# Side-chain changes in a minibinder against a bacterial cupin

The target is a bacterial cupin with the sequence: MELNNMNMKVFNELSDIKEVEIMPGLHAKILHSKNQTIVFWRIEEGADLPAHSHPHEQISIINSGDFKLRIGNKERVLSTGSIAIIPSNVEHEAKALTYCEITDVFNPCREDLKYSENEG

The starting binder is: NRALRTLVDALYYALSILFMALDALREAMGDDADEDAREAVDEARREVESMRKFVRAYWEKYVKNQ

In silico complex, binder last:
């Protein structure tokens, strides 16, 4: 299969991805592939991520800052270099104790966040 | 009030999704699209952003510290 026929932009620059404040204090740059979604977060100090779950397995990589994360009945303050695995359908919530930069990876693709590449 | 927070968060999220969809539409149109159509989409984007600002202000005043 030729890459041109995949209907996908294979080389991307973070500076070319638009940032949107998805929730108060939670700023996202969102990139989709066929099977994954990657979100690059810029999170204001004190911002909350309300308790929620989704069928997607999620990996959260703490690039900088102190980020309090609850996954099910476990809770930790994560910092630079911490990696969390959030299993499918497990409730999680979080609070940024400082300004944070975080990379989230979802599998399968977060269809609820797809608006740019194939929107009619 | 937990119920109020949930509703306001959901509203802000929905407006953010709508804003992203309008951005995607504007990008798909490009500069070659009809001028009236481009302006209509640009106006819709401004209106949605205005609604997001209102909801964010409400959230800041009545929801953030609950």

Every structure and effect described here is a computational prediction, not a measurement.

## Isoleucine 17 to methionine and arginine 56 to glutamine

In the binder's first helix, Ile17 rests against target Tyr115. In the second, Arg56 lies against target Glu21 and Pro24 and forms salt bridges with Glu21 and Glu44. When both changes are applied, contact with the target should weaken, so the starting design remains the incumbent. The candidate has no reliable pose. Losing the positive charge may matter, but the methionine could also contribute.

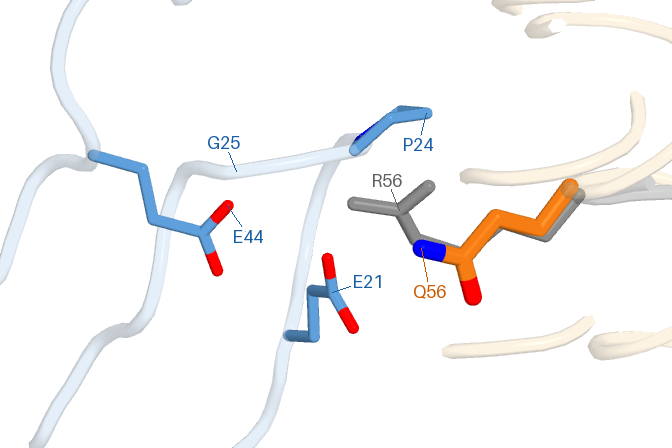
Arginine 56 to glutamine near target Glu21, Pro24 and Glu44, with the old side chain gray, the new one orange and target residues blue. Only one of the repeated predictions is pictured each time, with dashes for its possible hydrogen bonds; the description keeps to bonds found in a majority of the models.

## Alanine 24 to glycine and arginine 52 to lysine

Ala24, in the first helix, touches target Ser116, while Arg52, in the second, hydrogen-bonds to the backbone of target Glu21. If these changes are made, binding is likely to be better, and both are carried forward. Gly24 only grazes target Tyr115 and Ser116, and Lys52 keeps the hydrogen bond. The contacts do not explain the gain.

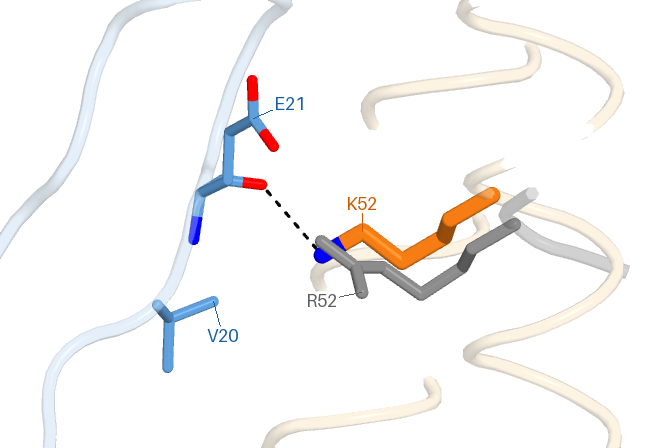
Arginine 52 to lysine beside target Val20 and Glu21.

## Aspartate 9 to glycine and arginine 56 to glutamine

Asp9, in the first helix, lies against target Met23 and Pro50, and Arg56 pairs with target Glu21 and Glu44. Checked computationally, the candidate looks like a step down and is discarded. Gly9 scarcely reaches its neighbours, and Gln56 retains only target Pro24. Binder Tyr13 gains a hydrogen bond to target Arg110, but binder Tyr12 loses its bond to Glu21. Lost packing and lost charge pairing are both plausible causes.

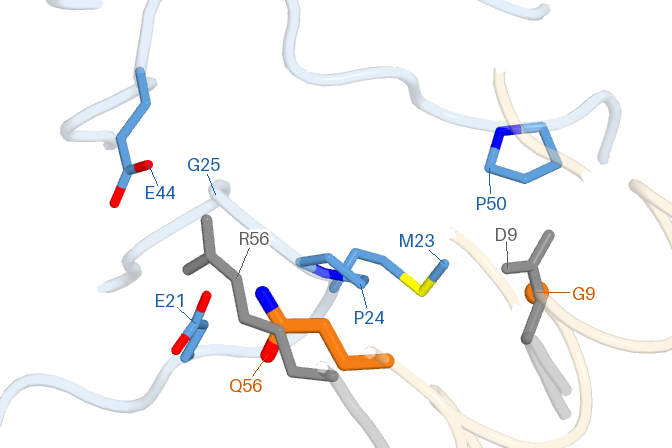
Aspartate 9 to glycine and arginine 56 to glutamine, with target Glu21, Met23, Glu44 and Pro50.

## Tyrosine 12 to histidine and methionine 20 to isoleucine

Both positions lie in the first helix. Tyr12 covers the target from Glu21 to Pro24 and hydrogen-bonds to Glu21, while Met20 contacts target Val20, Ile22 and Tyr115. Assuming the binder acquires both changes, the complex is predicted to be far less stable, and the incumbent stands. No dependable pose emerges. A smaller ring or a branched, shorter side chain may fit these largely nonpolar surfaces poorly.

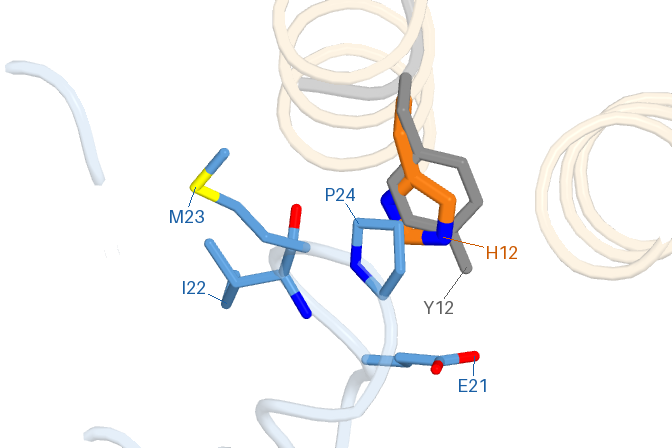
Tyrosine 12 to histidine against target Glu21, Ile22, Met23 and Pro24.

## Lysine 52 to aspartate and lysine 64 to glutamate

Lys52 hydrogen-bonds to the backbone of target Glu21, and Lys64, in the binder's terminal loop, brushes target Gly46. The prediction places this candidate far below the incumbent, without a trustworthy pose, and it is dropped. Aspartate cannot donate lysine's hydrogen bond, and either charge reversal may cause repulsion from this acidic part of the target.

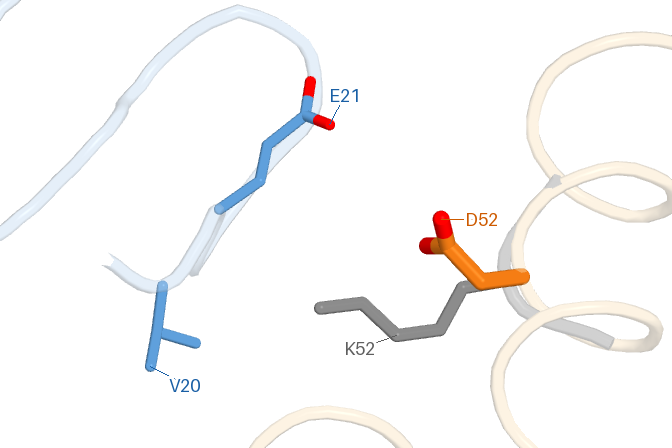
Lysine 52 to aspartate, laid onto the earlier design's pose, beside target Val20 and Glu21.

## Methionine 20 to serine and arginine 56 to glutamine

Met20 sits against target Val20, Ile22 and Tyr115, and Arg56 bridges target Glu21 and Glu44. Introduced together, these changes are predicted to impair binding severely, and neither is kept. The binder cannot be placed with confidence. Serine is probably too small and polar for the hydrophobic patch, although the missing arginine confounds that reading.

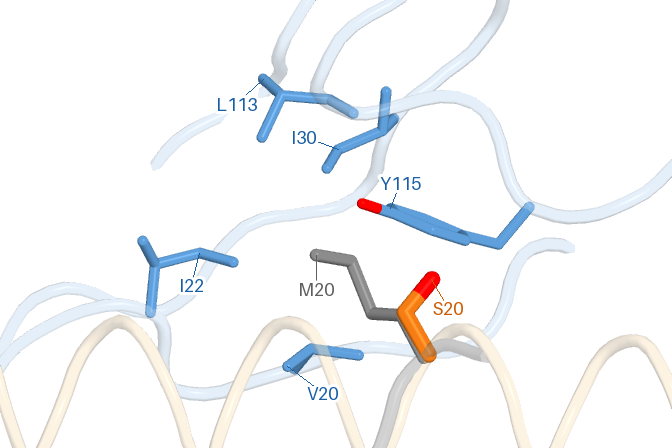
Methionine 20 to serine, laid onto the earlier design's pose, near target Val20, Ile22 and Tyr115.

## Tyrosine 12 to histidine and tryptophan 59 to tyrosine

Tyr12 spans target Glu21 to Pro24, and Trp59, in the second helix, also meets Pro24. When both are replaced, contact with the target should weaken greatly, so the incumbent is retained. His12 trades the hydrogen bond to Glu21 for one to the backbone of target Ile22 and no longer packs against that residue. Tyr59 still reaches Pro24. Binder Tyr13 loses target Met23, and binder Glu60 comes close to the similarly charged target Glu44. The smaller rings may let the interface shift unfavorably.

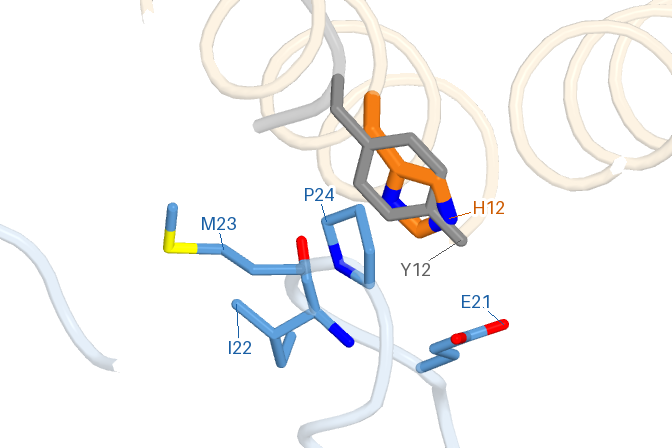
Tyrosine 12 to histidine beside target Glu21, Ile22, Met23 and Pro24.

## Tyrosine 12 to arginine and alanine 21 to serine

Tyr12 lies along target Glu21 to Pro24, while Ala21, further along the first helix, touches target Tyr115. If both changes are made, binding is likely to be much poorer, and the candidate is set aside. Its pose is uncertain. Arginine could in principle pair with Glu21 but lacks an aromatic ring, and serine adds polarity at a packing contact.

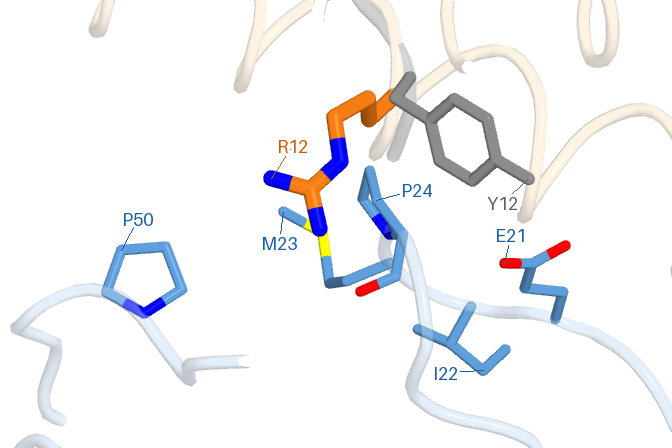
Tyrosine 12 to arginine, laid onto the earlier design's pose, with target Glu21, Ile22, Met23 and Pro24.

## Aspartate 9 to asparagine and phenylalanine 19 to tryptophan

Asp9 contacts target Met23 and Pro50, and Phe19, also in the first helix, contacts target Val20. In computation the pair looks like an improvement, and this candidate becomes the incumbent. Asn9 keeps the same neighbours, while Trp19 reaches target Lys18 as well as Val20. Either the broader ring or the removal of a negative charge near target Asp48 could account for the gain.

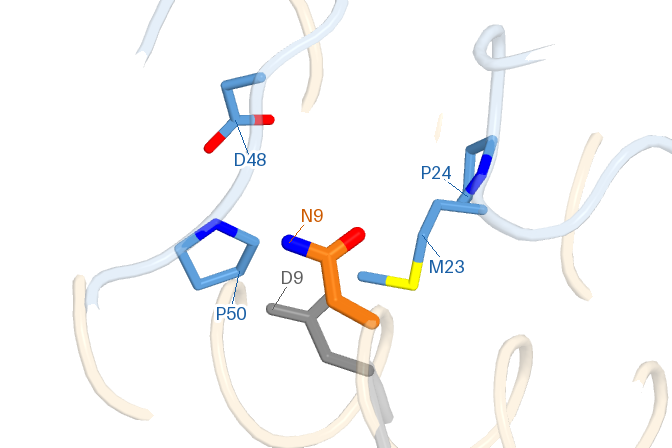
Aspartate 9 to asparagine near target Met23, Asp48 and Pro50.

## Lysine 64 to arginine

Lys64 makes only glancing contact with target Glu45 and Gly46. Assuming the binder acquires arginine here, the complex is expected to be about as stable as before, and lysine stays. Arg64 forms a salt bridge with target Glu44 and a hydrogen bond to the backbone of Glu45. These may be worth little in a terminal loop, where flexibility and competing water can offset polar contacts.

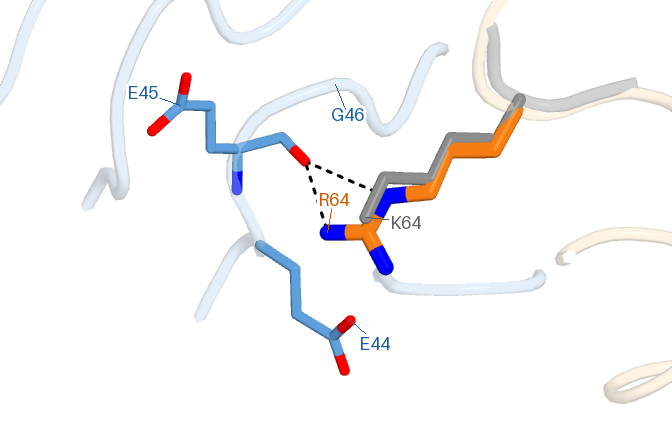
Lysine 64 to arginine beside target Glu44, Glu45 and Gly46.

## Arginine 2 to alanine and lysine 52 to arginine

Arg2, at the start of the first helix, just reaches target Glu93, and Lys52 bonds to the backbone of target Glu21. The prediction puts the candidate below the incumbent, so neither change is adopted. Ala2 has no persistent target contact, and Arg52 preserves the hydrogen bond. These small differences offer no clear explanation.

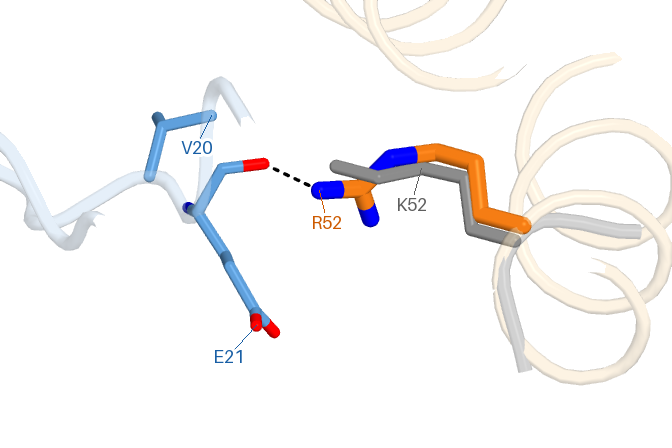
Lysine 52 to arginine beside target Val20 and Glu21.

## Alanine 21 to aspartate and tryptophan 59 to methionine

Ala21 touches target Tyr115, and Trp59 rests on target Pro24 and Ala47. In this binder, the two changes are predicted to impair binding greatly and are rejected. Asp21 still meets Tyr115, Met59 keeps only Pro24, and binder Arg5 loses its salt bridge with target Asp48. A charge pressed against an aromatic ring may be costly, as may the loss of tryptophan's broad face.

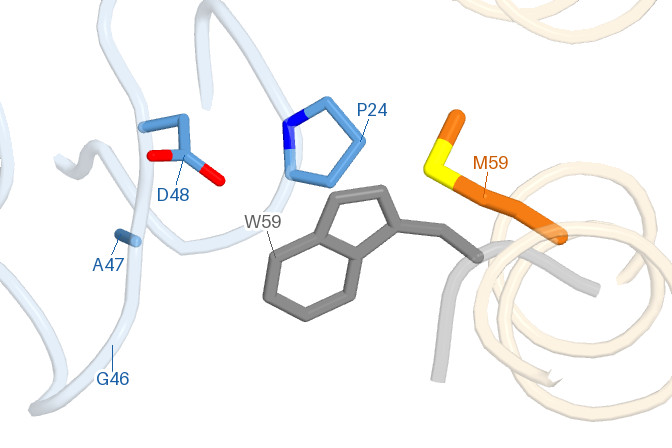
Tryptophan 59 to methionine near target Pro24, Gly46 and Ala47.

## Arginine 56 to glutamine

Arg56 touches target Pro24 and pairs with Glu21 and Glu44. When glutamine alone is substituted, contact with the target should weaken, and arginine is retained. Gln56 keeps Pro24 but forms neither salt bridge, and the bridge from binder Arg5 to target Asp48 also disappears. This isolated change suggests that the glutamates need a positive partner, in agreement with the earlier candidates carrying Gln56.

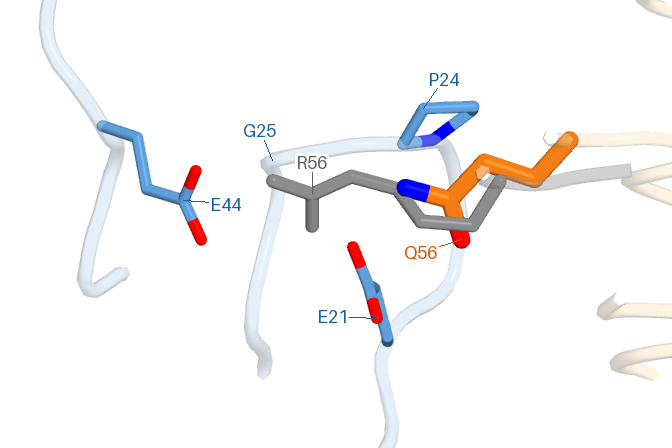
Arginine 56 to glutamine with target Glu21, Pro24 and Glu44.

## Tyrosine 12 to leucine and methionine 20 to phenylalanine

Tyr12 packs along target Glu21 to Pro24 and bonds to Glu21, while Met20 meets target Val20, Ile22 and Tyr115. If both are changed, binding is likely to be far poorer, so the incumbent remains. No convincing pose is found. Both replacements are hydrophobic, which suggests that shape or tyrosine's hydroxyl also matters, although their effects cannot be separated.

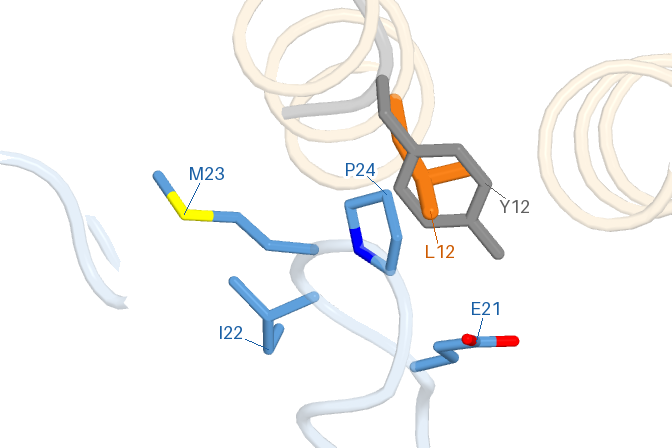
Tyrosine 12 to leucine against target Glu21, Ile22, Met23 and Pro24.

## Lysine 52 to arginine

Lys52 donates a hydrogen bond to the backbone of target Glu21. Checked computationally on its own, arginine looks like a downgrade, and lysine is kept. The bond survives, so the contacts leave the difference unexplained; the slimmer amine may simply fit better. Lysine therefore probably contributed to the earlier gain made alongside Gly24.

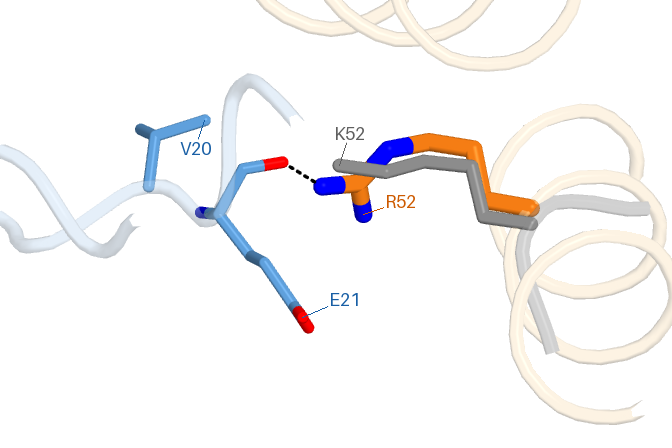
Lysine 52 to arginine next to target Val20 and Glu21.

## Asparagine 9 to glutamate and aspartate 23 to tryptophan

Asn9 lies against target Met23 and Pro50, and Asp23, in the first helix, touches target Lys18 and forms a salt bridge with it. Assuming both changes, the modelled complex is less stable, and the candidate is discarded. Glu9 loses Pro50, and Trp23 touches Lys18 without pairing with its charge. Binder Arg45 no longer crowds Lys18, but that relief is apparently outweighed by the lost contacts or by the added charge near target Asp48.

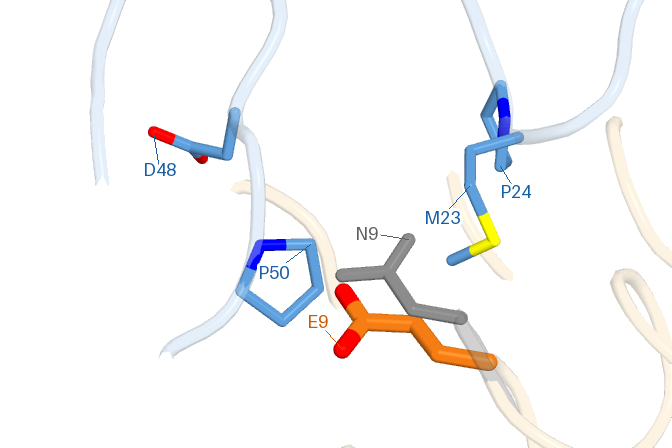
Asparagine 9 to glutamate near target Met23, Asp48 and Pro50.

## Asparagine 9 to methionine

Asn9 touches target Met23 and Pro50. The prediction places methionine roughly level with the incumbent, so asparagine stays. Met9 additionally reaches target Pro24, and binder Arg56 gains packing against target Glu21. Extra nonpolar contact from a flexible side chain seems insufficient here.

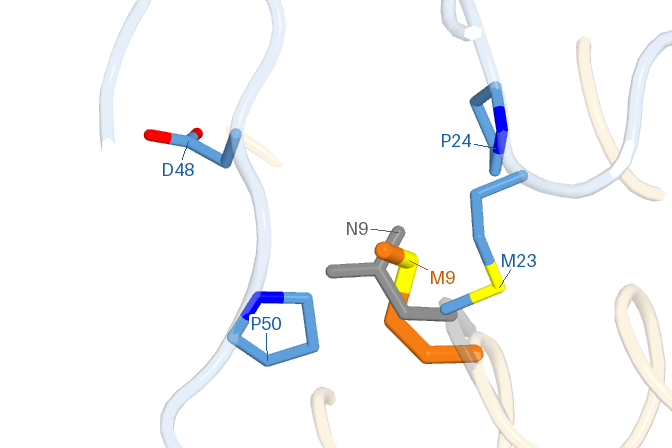
Asparagine 9 to methionine with target Met23, Pro24 and Pro50.

## Asparagine 9 to tyrosine

The starting point is again Asn9 against target Met23 and Pro50. When introduced here, tyrosine is predicted to improve binding, and it is adopted. Tyr9 covers target Met23, Pro24 and Pro50, as methionine does, but also hydrogen-bonds to Asp48. That bond, perhaps with the rigidity of the ring, probably explains the difference.

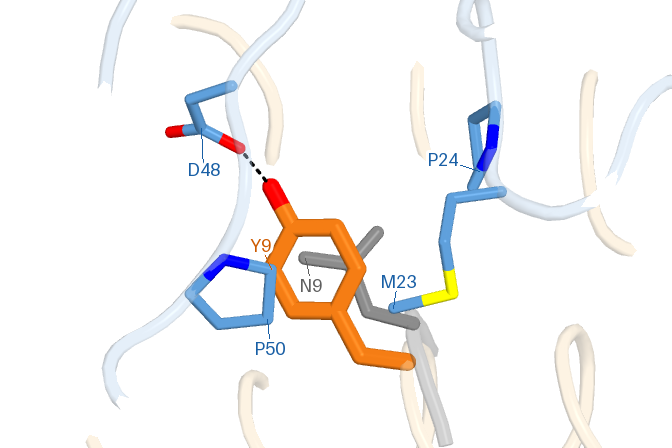
Asparagine 9 to tyrosine with target Met23, Pro24, Asp48 and Pro50.

## The final design and the target's preferences

The best design carries aspartate 9 to tyrosine, phenylalanine 19 to tryptophan, alanine 24 to glycine and arginine 52 to lysine. Its interface is modelled with confidence, and it is predicted to bind far better than the starting design.

Its sequence is: NRALRTLVYALYYALSILWMALDGLREAMGDDADEDAREAVDEARREVESMKKFVRAYWEKYVKNQ

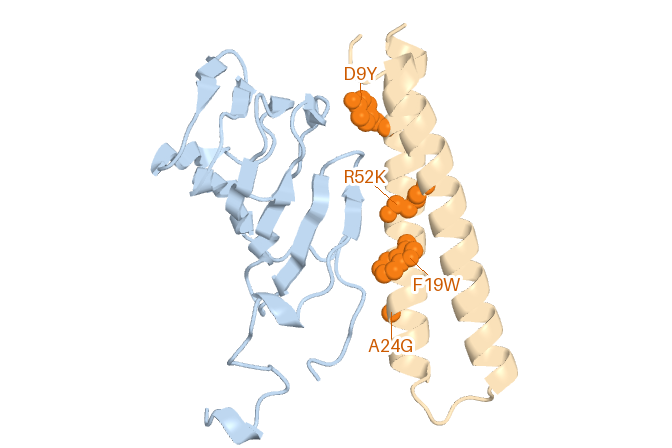
The final complex, with the target pale blue, the binder pale orange and side chains that differ from the start as orange spheres.

The predictions favor a binder that covers the target from Val20 to Pro24. Tyrosines at binder positions 9 and 12 combine packing with hydrogen bonds, to target Asp48 and Glu21 respectively. Binder Met20 meets target Val20, Ile22 and Tyr115, with Ile17 and Ala21 also against Tyr115, while tryptophans at 19 and 59 add broad contacts. Binder Tyr13 and Ser16, never varied, supply further packing and backbone hydrogen bonds.

Around this core, the predictions favor complementary charges: binder Arg56 for target Glu21 and Glu44, Arg5 for Asp48, and Asp23 for Lys18. Lysine is preferred to arginine at binder position 52, whereas added polar contacts at 64 bring no evident benefit.

The clearest change to avoid is removing the charge at binder position 56. The predictions also disfavor replacing Tyr12, Met20 or Trp59, making position 21 polar, and placing acids at 52 and 64, although each of these is seen only alongside another change.